Editing a minibinder against a putative acetyltransferase

The target was a putative acetyltransferase from Inhella.

Target sequence: MTIELCPARTADERACIEHLMQFFNYELSAWYPVRLAEHGLYTLRPKGPYWAEPRTQPFLLRVDGELAGFAVVDGECVEPARSRYNLGYFFLVRRFRGRGLARQALVQLLQALPGAWEIYYLARNAYAEHFWGPALSALPLVGLERQERVIDDEPSVWFRFETAVTPTGGAR

Starting binder: GMTPDEILDEMVLAYLEVYKRYLAGGGSAEERAELIRMLREILAYAAEYGSNDIQARRRNRYPRWNLKQFEKEEAEAERQ

The two are predicted to dock like this:
């Protein structure tokens, strides 16, 4: 099994990500009170300005061609003076979990976007706590830093690190 | 009838159009001054009328930082 990052450039691809965000929000609802509107859709989602922001980089994830999830990298860093990339969203459908594919997708993201990164999650999210520390510690990252801090008024775990490869143009 | 969040969305989209030109065009002092005015309006409106969920708070982080950077650049340019 091989996971593939597919840049999402079209309106249809963005709509696909927005559909998958309903499932992302269902899982988030275990730790945050996500409001369900009368028509049965969660209202917590990025709006047009997020997608229009030049630093927002959406990807579909595919496993052997099958749609498997999505990732969105953005510039909404907690420490923007030191950090270039924030992993704004990262979601793999349950069919493909427990097979190391999320770690493969992470490696591909870091290779595609070298530089200074942030990743954070709600502190009470036990699934994220089980995954992120071990996944990041297993990689050859520079200056991997973990902090417990309040982000957007929510107790969170925050990681900052740099990739081992600096941006060089053409080298990728 | 637009909601406060819909008004904010339009304000941010207008800001982003100027910001994209600023980045592409080498950054004029006039465009920087306009970006500063737009960001001040956006942040003031968000504080008074905007939603206060986790996504709204996240959305405001980078605009606050950008405003401070543009204000610093403007002050430095005026000293020259």
């Amino acid at each position: 099994m091989t996971i593939e990052l597919c840049p999402a450039r079209t309106a249809d691809e963005r709509a696909c990500i927005e559909h998958l965000m309903q499932f992302f929000n269902y899982e988030l609802s275990a730790w945050y009170p996500v409001r369900l509107a009368e028509h049965g859709l969660y209202t917590l989602r990025p709006k047009g300005p997020y997608w229009a922001e030049p630093r927002t980089q959406p990807f579909l994830l595919r496993v052997d061609g099958e749609l498997a999830g999505f990732a969105v990298v953005d510039g909404e860093c907690v420490e923007p003076a030191r950090s270039r990339y924030n992993l704004g969203y990262f979601f793999l459908v349950r069919r493909f979990r427990g097979r190391g594919l999320a770690r493969q997708a992470l490696v591909q993201l870091l290779q595609a976007l070298p530089g200074a990164w942030e990743i954070y999650y709600l502190a009470r999210n036990a699934y994220a706590e089980h995954f992120w520390g071990p996944a990041l510690s297993a990689l050859p990252l520079v200056g991997l830093e973990r902090q417990e801090r309040v982000i957007d008024d929510e107790p969170s775990v925050w990681f900052r690190f740099e990739t081992a490869v600096t941006p060089t143009g053409g080298a990728r | 009838g637009m909601t406060p969040d819909e008004i904010l969305d339009e304000m941010v989209l207008a800001y982003l159009e100027v910001y994209k030109r600023y980045l592409a065009g080498g950054g004029s002092a006039e465009e920087r001054a306009e970006l500063i005015r737009m960001l001040r309006e956006i942040l003031a409106y968000a504080a008074e009328y905007g939603s206060n969920d986790i996504q709204a708070r996240r959305r405001n982080r980078y605009p606050r930082w950008n405003l401070k950077q543009f204000e610093k650049e403007e002050a430095e340019a005026e000293r020259q």

All structures and binding outcomes here were predicted by computation, and none came from an assay.

Gln55 to Glu was called worse for predicted binding. In the starting design, Gln55 on the binder's third helix lay against target Leu44 and Arg45 and hydrogen-bonded to target Tyr89. The variant could not be placed reliably on the target. Glutamate keeps the shape of glutamine but trades a hydrogen-bond donor for a negative charge, which may have been unwelcome at a site rich in acidic residues. The starting design remained the running best.

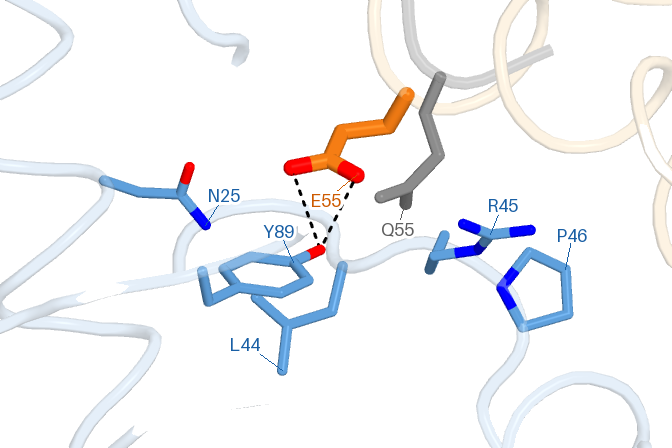
Binder Gln55 to Glu, with the old side chain gray, the new one orange, and target residues including Leu44, Arg45 and Tyr89 blue. The close-ups each come from a single predicted structure, whose polar contacts are dashed; the text follows the consensus of the predictions, so the two can differ.

Relative to the running best, Asp9 to Leu, Lys20 to Ile and Arg61 to Gln together made a far poorer predicted binder. On the first helix, Asp9 had touched target Lys47 and Pro49, and Lys20 had hydrogen-bonded to the backbone of target Ala52. On the third, Arg61 had formed a salt bridge with target Asp152 and hydrogen bonds to target Tyr120 and the Glu76 backbone. No trustworthy pose emerged. Losing the salt bridge was a plausible cause, but the edits could not be separated.

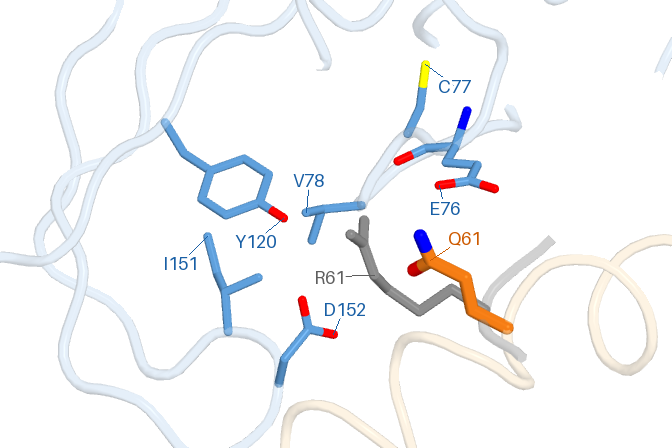
Arg61 to Gln, overlaid on the earlier pose, with target Glu76, Tyr120 and Asp152.

For Arg57 to Phe, the computed binding verdict was strongly unfavorable. This third-helix arginine had paired with target Asp153 and Glu154 and hydrogen-bonded to the backbone of target Asp152. The variant's placement was uncertain, but a phenyl ring offers neither charge nor a donor, so it probably left that acidic loop without a suitable partner.

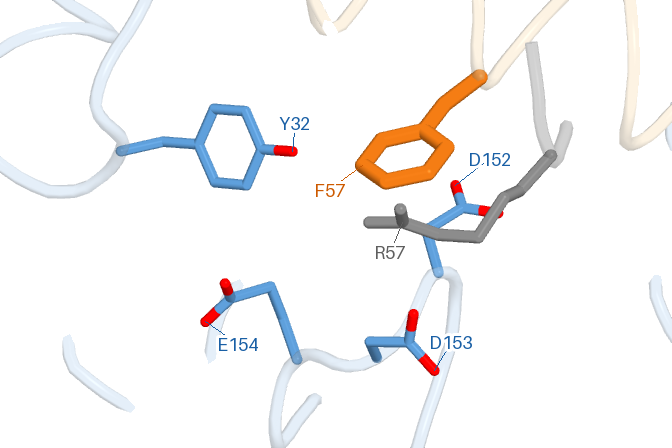
Arg57 to Phe beside target Tyr32, Asp152, Asp153 and Glu154.

Leu13 to Tyr, Arg58 to Tyr and Arg59 to Lys: a far worse predicted binder. Binder Leu13 had rested on target Pro49, while binder Arg59 only grazed target Glu76. Its third-helix neighbor Arg58 had been deeply engaged, with salt bridges to target Asp74 and Glu76 and hydrogen bonds to target Tyr50 and the Gly88 backbone. Tyrosine cannot supply that charge, making this edit the natural suspect, though it was never tried alone and the variant gave no dependable complex.

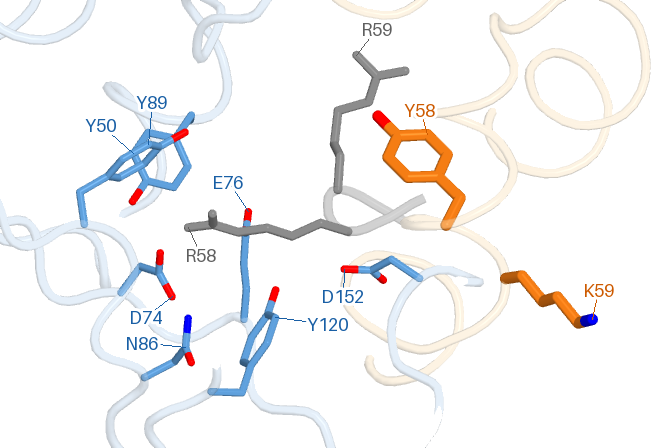
Arg58 to Tyr and Arg59 to Lys, overlaid on the earlier pose, with target Tyr50, Asp74, Glu76 and Tyr89.

Arg61 to Met was called far worse for predicted binding, and the binder found no settled position. Methionine is long and flexible like arginine, but it cannot replace the salt bridge to target Asp152 or donate hydrogen bonds to target Tyr120 and the Glu76 backbone. This single edit suggested that the position depended on arginine's charged head group.

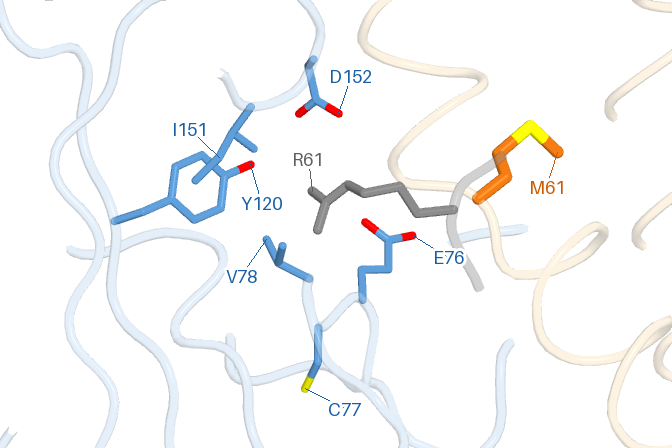
Arg61 to Met, overlaid on the earlier pose, with target Glu76, Tyr120 and Asp152.

Relative to the running best, Tyr15 to Lys made a better predicted binder and was carried forward. Neither side chain at this first-helix position kept a steady contact with the target, so the contacts did not explain the gain. Lysine's greater preference for helices may have helped the binder's own fold.

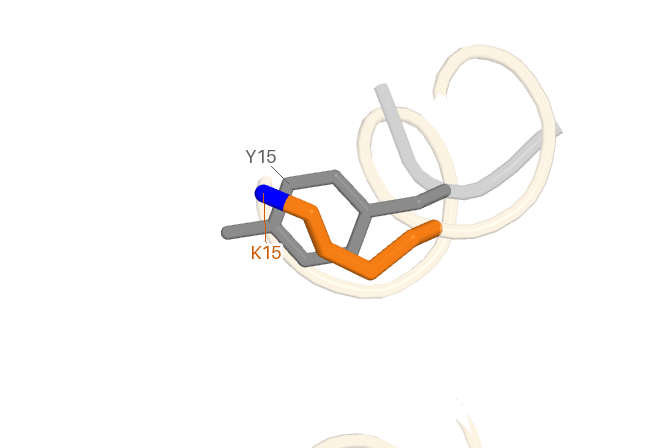
Tyr15 to Lys, with no target residue near enough to draw.

Looking at Ala44 to Arg, the predicted binding verdict was strongly unfavorable, and the edit was dropped. This second-helix position had no lasting target contact before or after. A bulky, charged replacement might have disturbed the packing of the binder's helices, but the contacts offered no explanation.

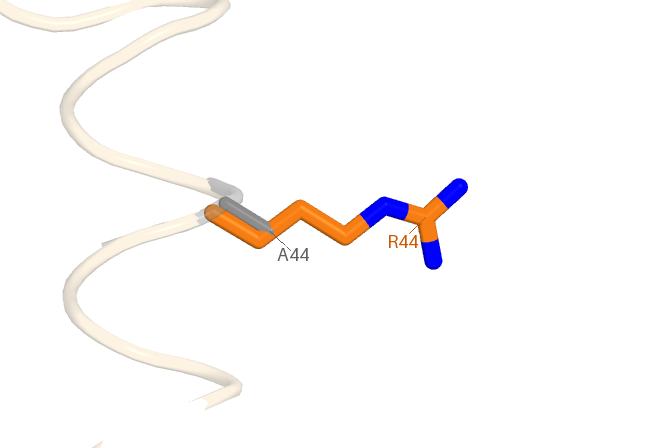
Ala44 to Arg, with no target residue in drawing range.

Val12 to Ile: a better predicted binder, and the new running best. Both side chains sat on the first helix against target Pro49. Isoleucine's extra carbon may have covered the nonpolar proline ring a little more fully, although it reached no new partner.

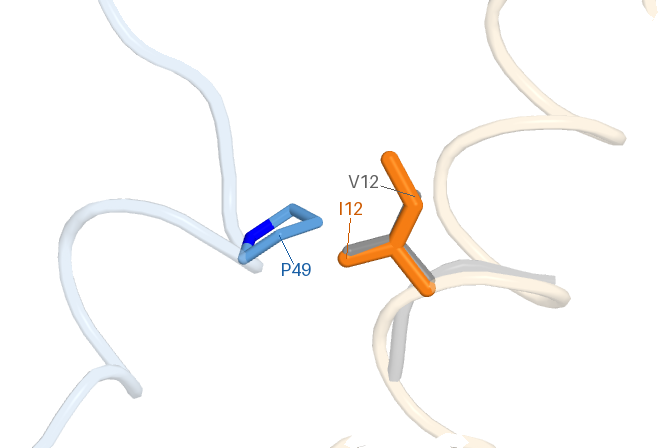
Val12 to Ile next to target Pro49.

Asp9 to Glu, Lys20 to Tyr and Ile54 to Leu were together called far worse for predicted binding. Binder Glu9 kept target Pro49 and exchanged Lys47 for Pro46. Binder Tyr20 hydrogen-bonded to the target's Ala52 backbone and leaned on Pro54, both of which Lys20 only brushed by this stage. On the third helix, Leu54 retained the contacts with target Tyr32 but lost isoleucine's packing against target Leu44 and Glu154. The change in branching may have spoiled that fit, though no edit was isolated.

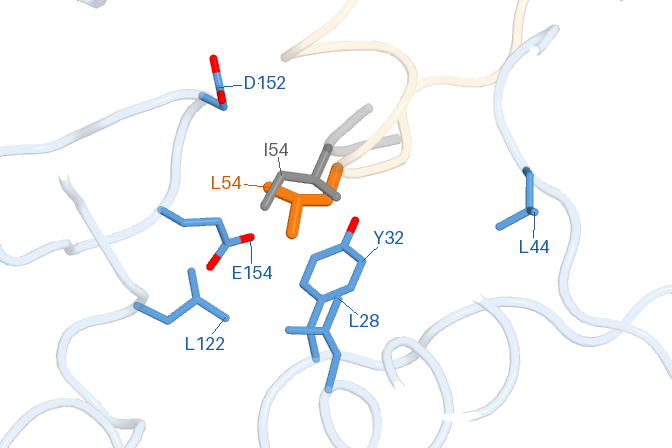
Ile54 to Leu among target Tyr32, Leu44, Leu122 and Glu154.

Relative to the running best, Asp53 to Leu made a far poorer predicted binder. Asp53, in the binder loop before the third helix, had touched target Leu44. Another leucine might seem a good match, yet no reliable bound arrangement appeared. Aspartate often caps the start of a helix, so its value may have been in shaping the binder.

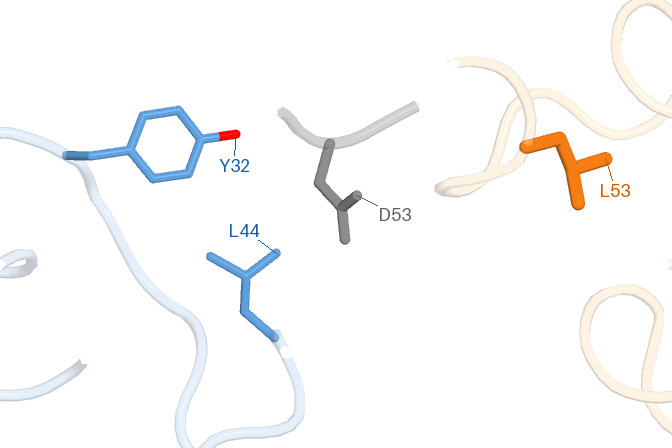
Asp53 to Leu, overlaid on the earlier pose, with target Tyr32 and Leu44.

For Tyr19 to Phe, the computed binding verdict was unfavorable, and the running best stood. Neither ring on the first helix held a steady target contact. Elsewhere, binder Ile54 lost its packing against target Glu154, and binder Tyr62 came away from target Arg55. Removing the hydroxyl may have shifted the binder's seating in this sequence context.

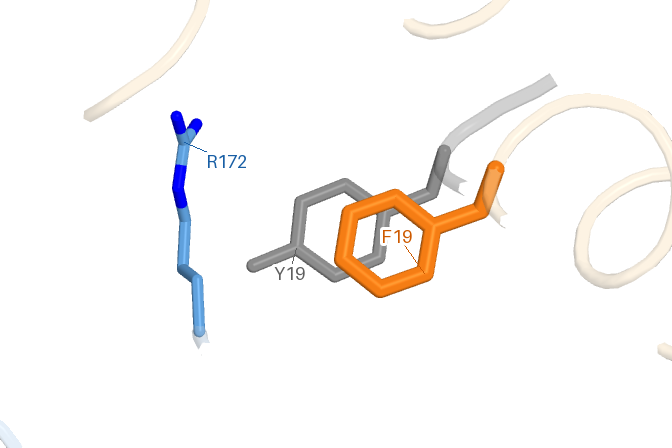
Tyr19 to Phe with target Arg172.

Ile12 to Lys, Tyr19 to Phe and Arg57 to Lys: a better predicted binder, with all three edits carried forward. Binder Lys12 still lay on target Pro49, presumably through its nonpolar stem. Binder Lys57 stayed against target Asp152 and Asp153 and kept the Asp153 salt bridge, while giving up the Glu154 bridge and the Asp152 backbone hydrogen bond. Meanwhile, binder Arg59 settled against target Tyr50 and Glu76 and gained a salt bridge to the latter, and binder Tyr62 lost target Arg55. The engagement of Arg59 may have outweighed the losses. No single edit could take credit, and Phe19, unfavorable alone, may have been either accommodated or simply carried by the others.

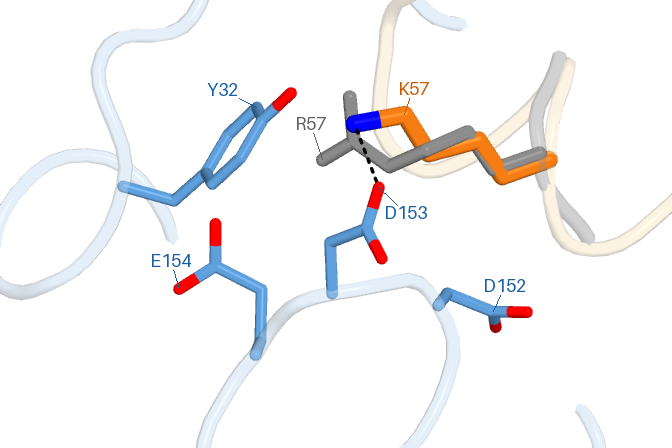
Arg57 to Lys beside target Tyr32, Asp152, Asp153 and Glu154.

Arg59 to Lys was called far worse for predicted binding. In the running best, this arginine combined its contacts to target Tyr50 and Glu76 with a hydrogen bond to target Tyr89. Lysine preserved the charge, yet the complex could not be modelled with confidence. Arginine's longer reach and broad, flat head were probably needed to serve these partners at once.

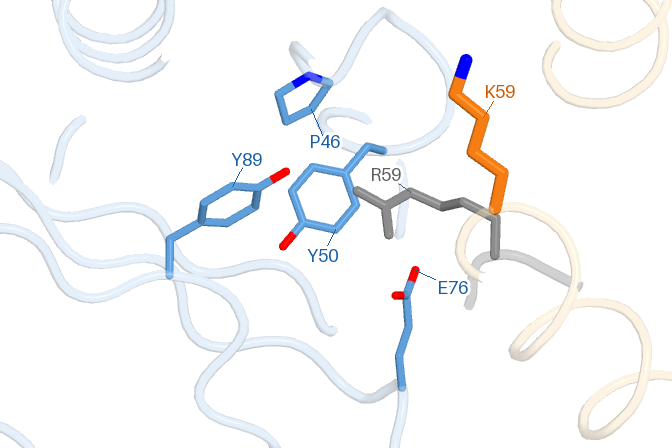
Arg59 to Lys among target Pro46, Tyr50, Glu76 and Tyr89.

Relative to the running best, Asp53 to Glu made a poorer predicted binder. Glu53 still touched target Leu44, but other contacts moved. Binder Phe19 reached target Pro54, binder Ile54 reached target Leu122, and binder Gln55 left target Arg45 for a hydrogen bond to Tyr89. Binder Lys57 also lost its packing against target Asp153. The setback was milder than with leucine, suggesting that both the charge and the short length of aspartate mattered.

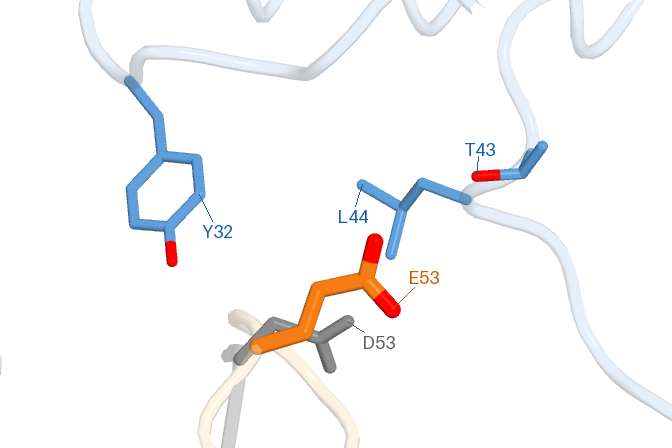
Asp53 to Glu with target Tyr32, Thr43 and Leu44.

Looking at Lys12 to Gly, Asp53 to Arg and Arg61 to Lys, the predicted binding verdict was strongly unfavorable, with no credible pose to inspect. Glycine removed the side chain covering target Pro49, and arginine reversed the charge beside target Leu44. Lysine was unlikely to reproduce Arg61's hydrogen bonds to target Tyr120 and the Glu76 and Cys77 backbones while also pairing with Asp152. Any of these could have contributed.

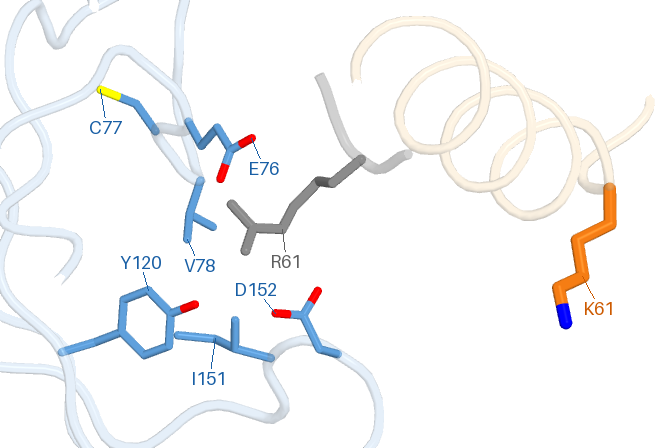
Arg61 to Lys, overlaid on the earlier pose, with target Glu76, Cys77, Tyr120 and Asp152.

The best design overall carried Val12 to Lys (by way of Ile), Tyr15 to Lys, Tyr19 to Phe and Arg57 to Lys. It was predicted to bind far better than the start, with a confidently modelled interface.

Final binder: GMTPDEILDEMKLAKLEVFKRYLAGGGSAEERAELIRMLREILAYAAEYGSNDIQAKRRNRYPRWNLKQFEKEEAEAERQ

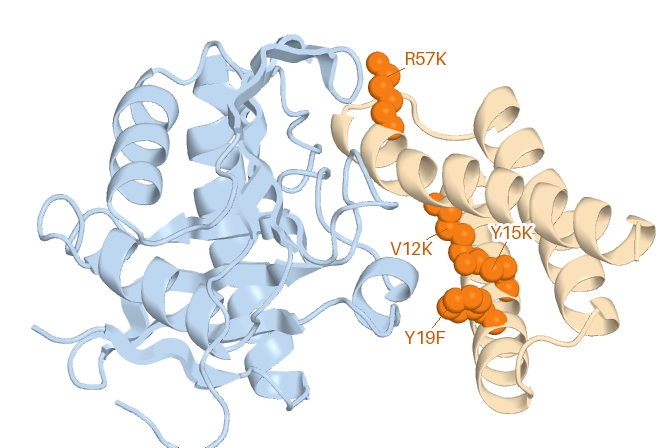
The final complex, with the target pale blue, the binder pale orange and the side chains that differ from the start as orange spheres.

The predictions favored a positively charged third helix facing the target's acidic residues: binder Arg58 at target Asp74 and Glu76, Arg59 at Glu76 and Tyr89, and Arg61 at Asp152 and Tyr120. Single edits supported arginine at binder positions 59 and 61, while the case for Arg58 rested on its contacts and a combined variant. Position 57 accepted arginine or lysine, but not phenylalanine. Nearby, the favored binder residues were a short, acidic Asp53, a neutral Gln55 and, less certainly, Ile54 against target Tyr32 and Leu44.

Around that core, the modelled interface relied on packing. Binder Asp9, Leu13 and a side chain with enough nonpolar surface at position 12 covered target Pro49. The unedited binder Leu16 lay on target Ala52 and Glu53, and the rings of binder Tyr62 and Trp65 met target Pro80. Away from the interface, lysine was favored at binder position 15 and alanine at 44. The predictions argued against removing the third helix's interface cations, putting an acid at position 55, and assuming that lysine can always stand in for arginine.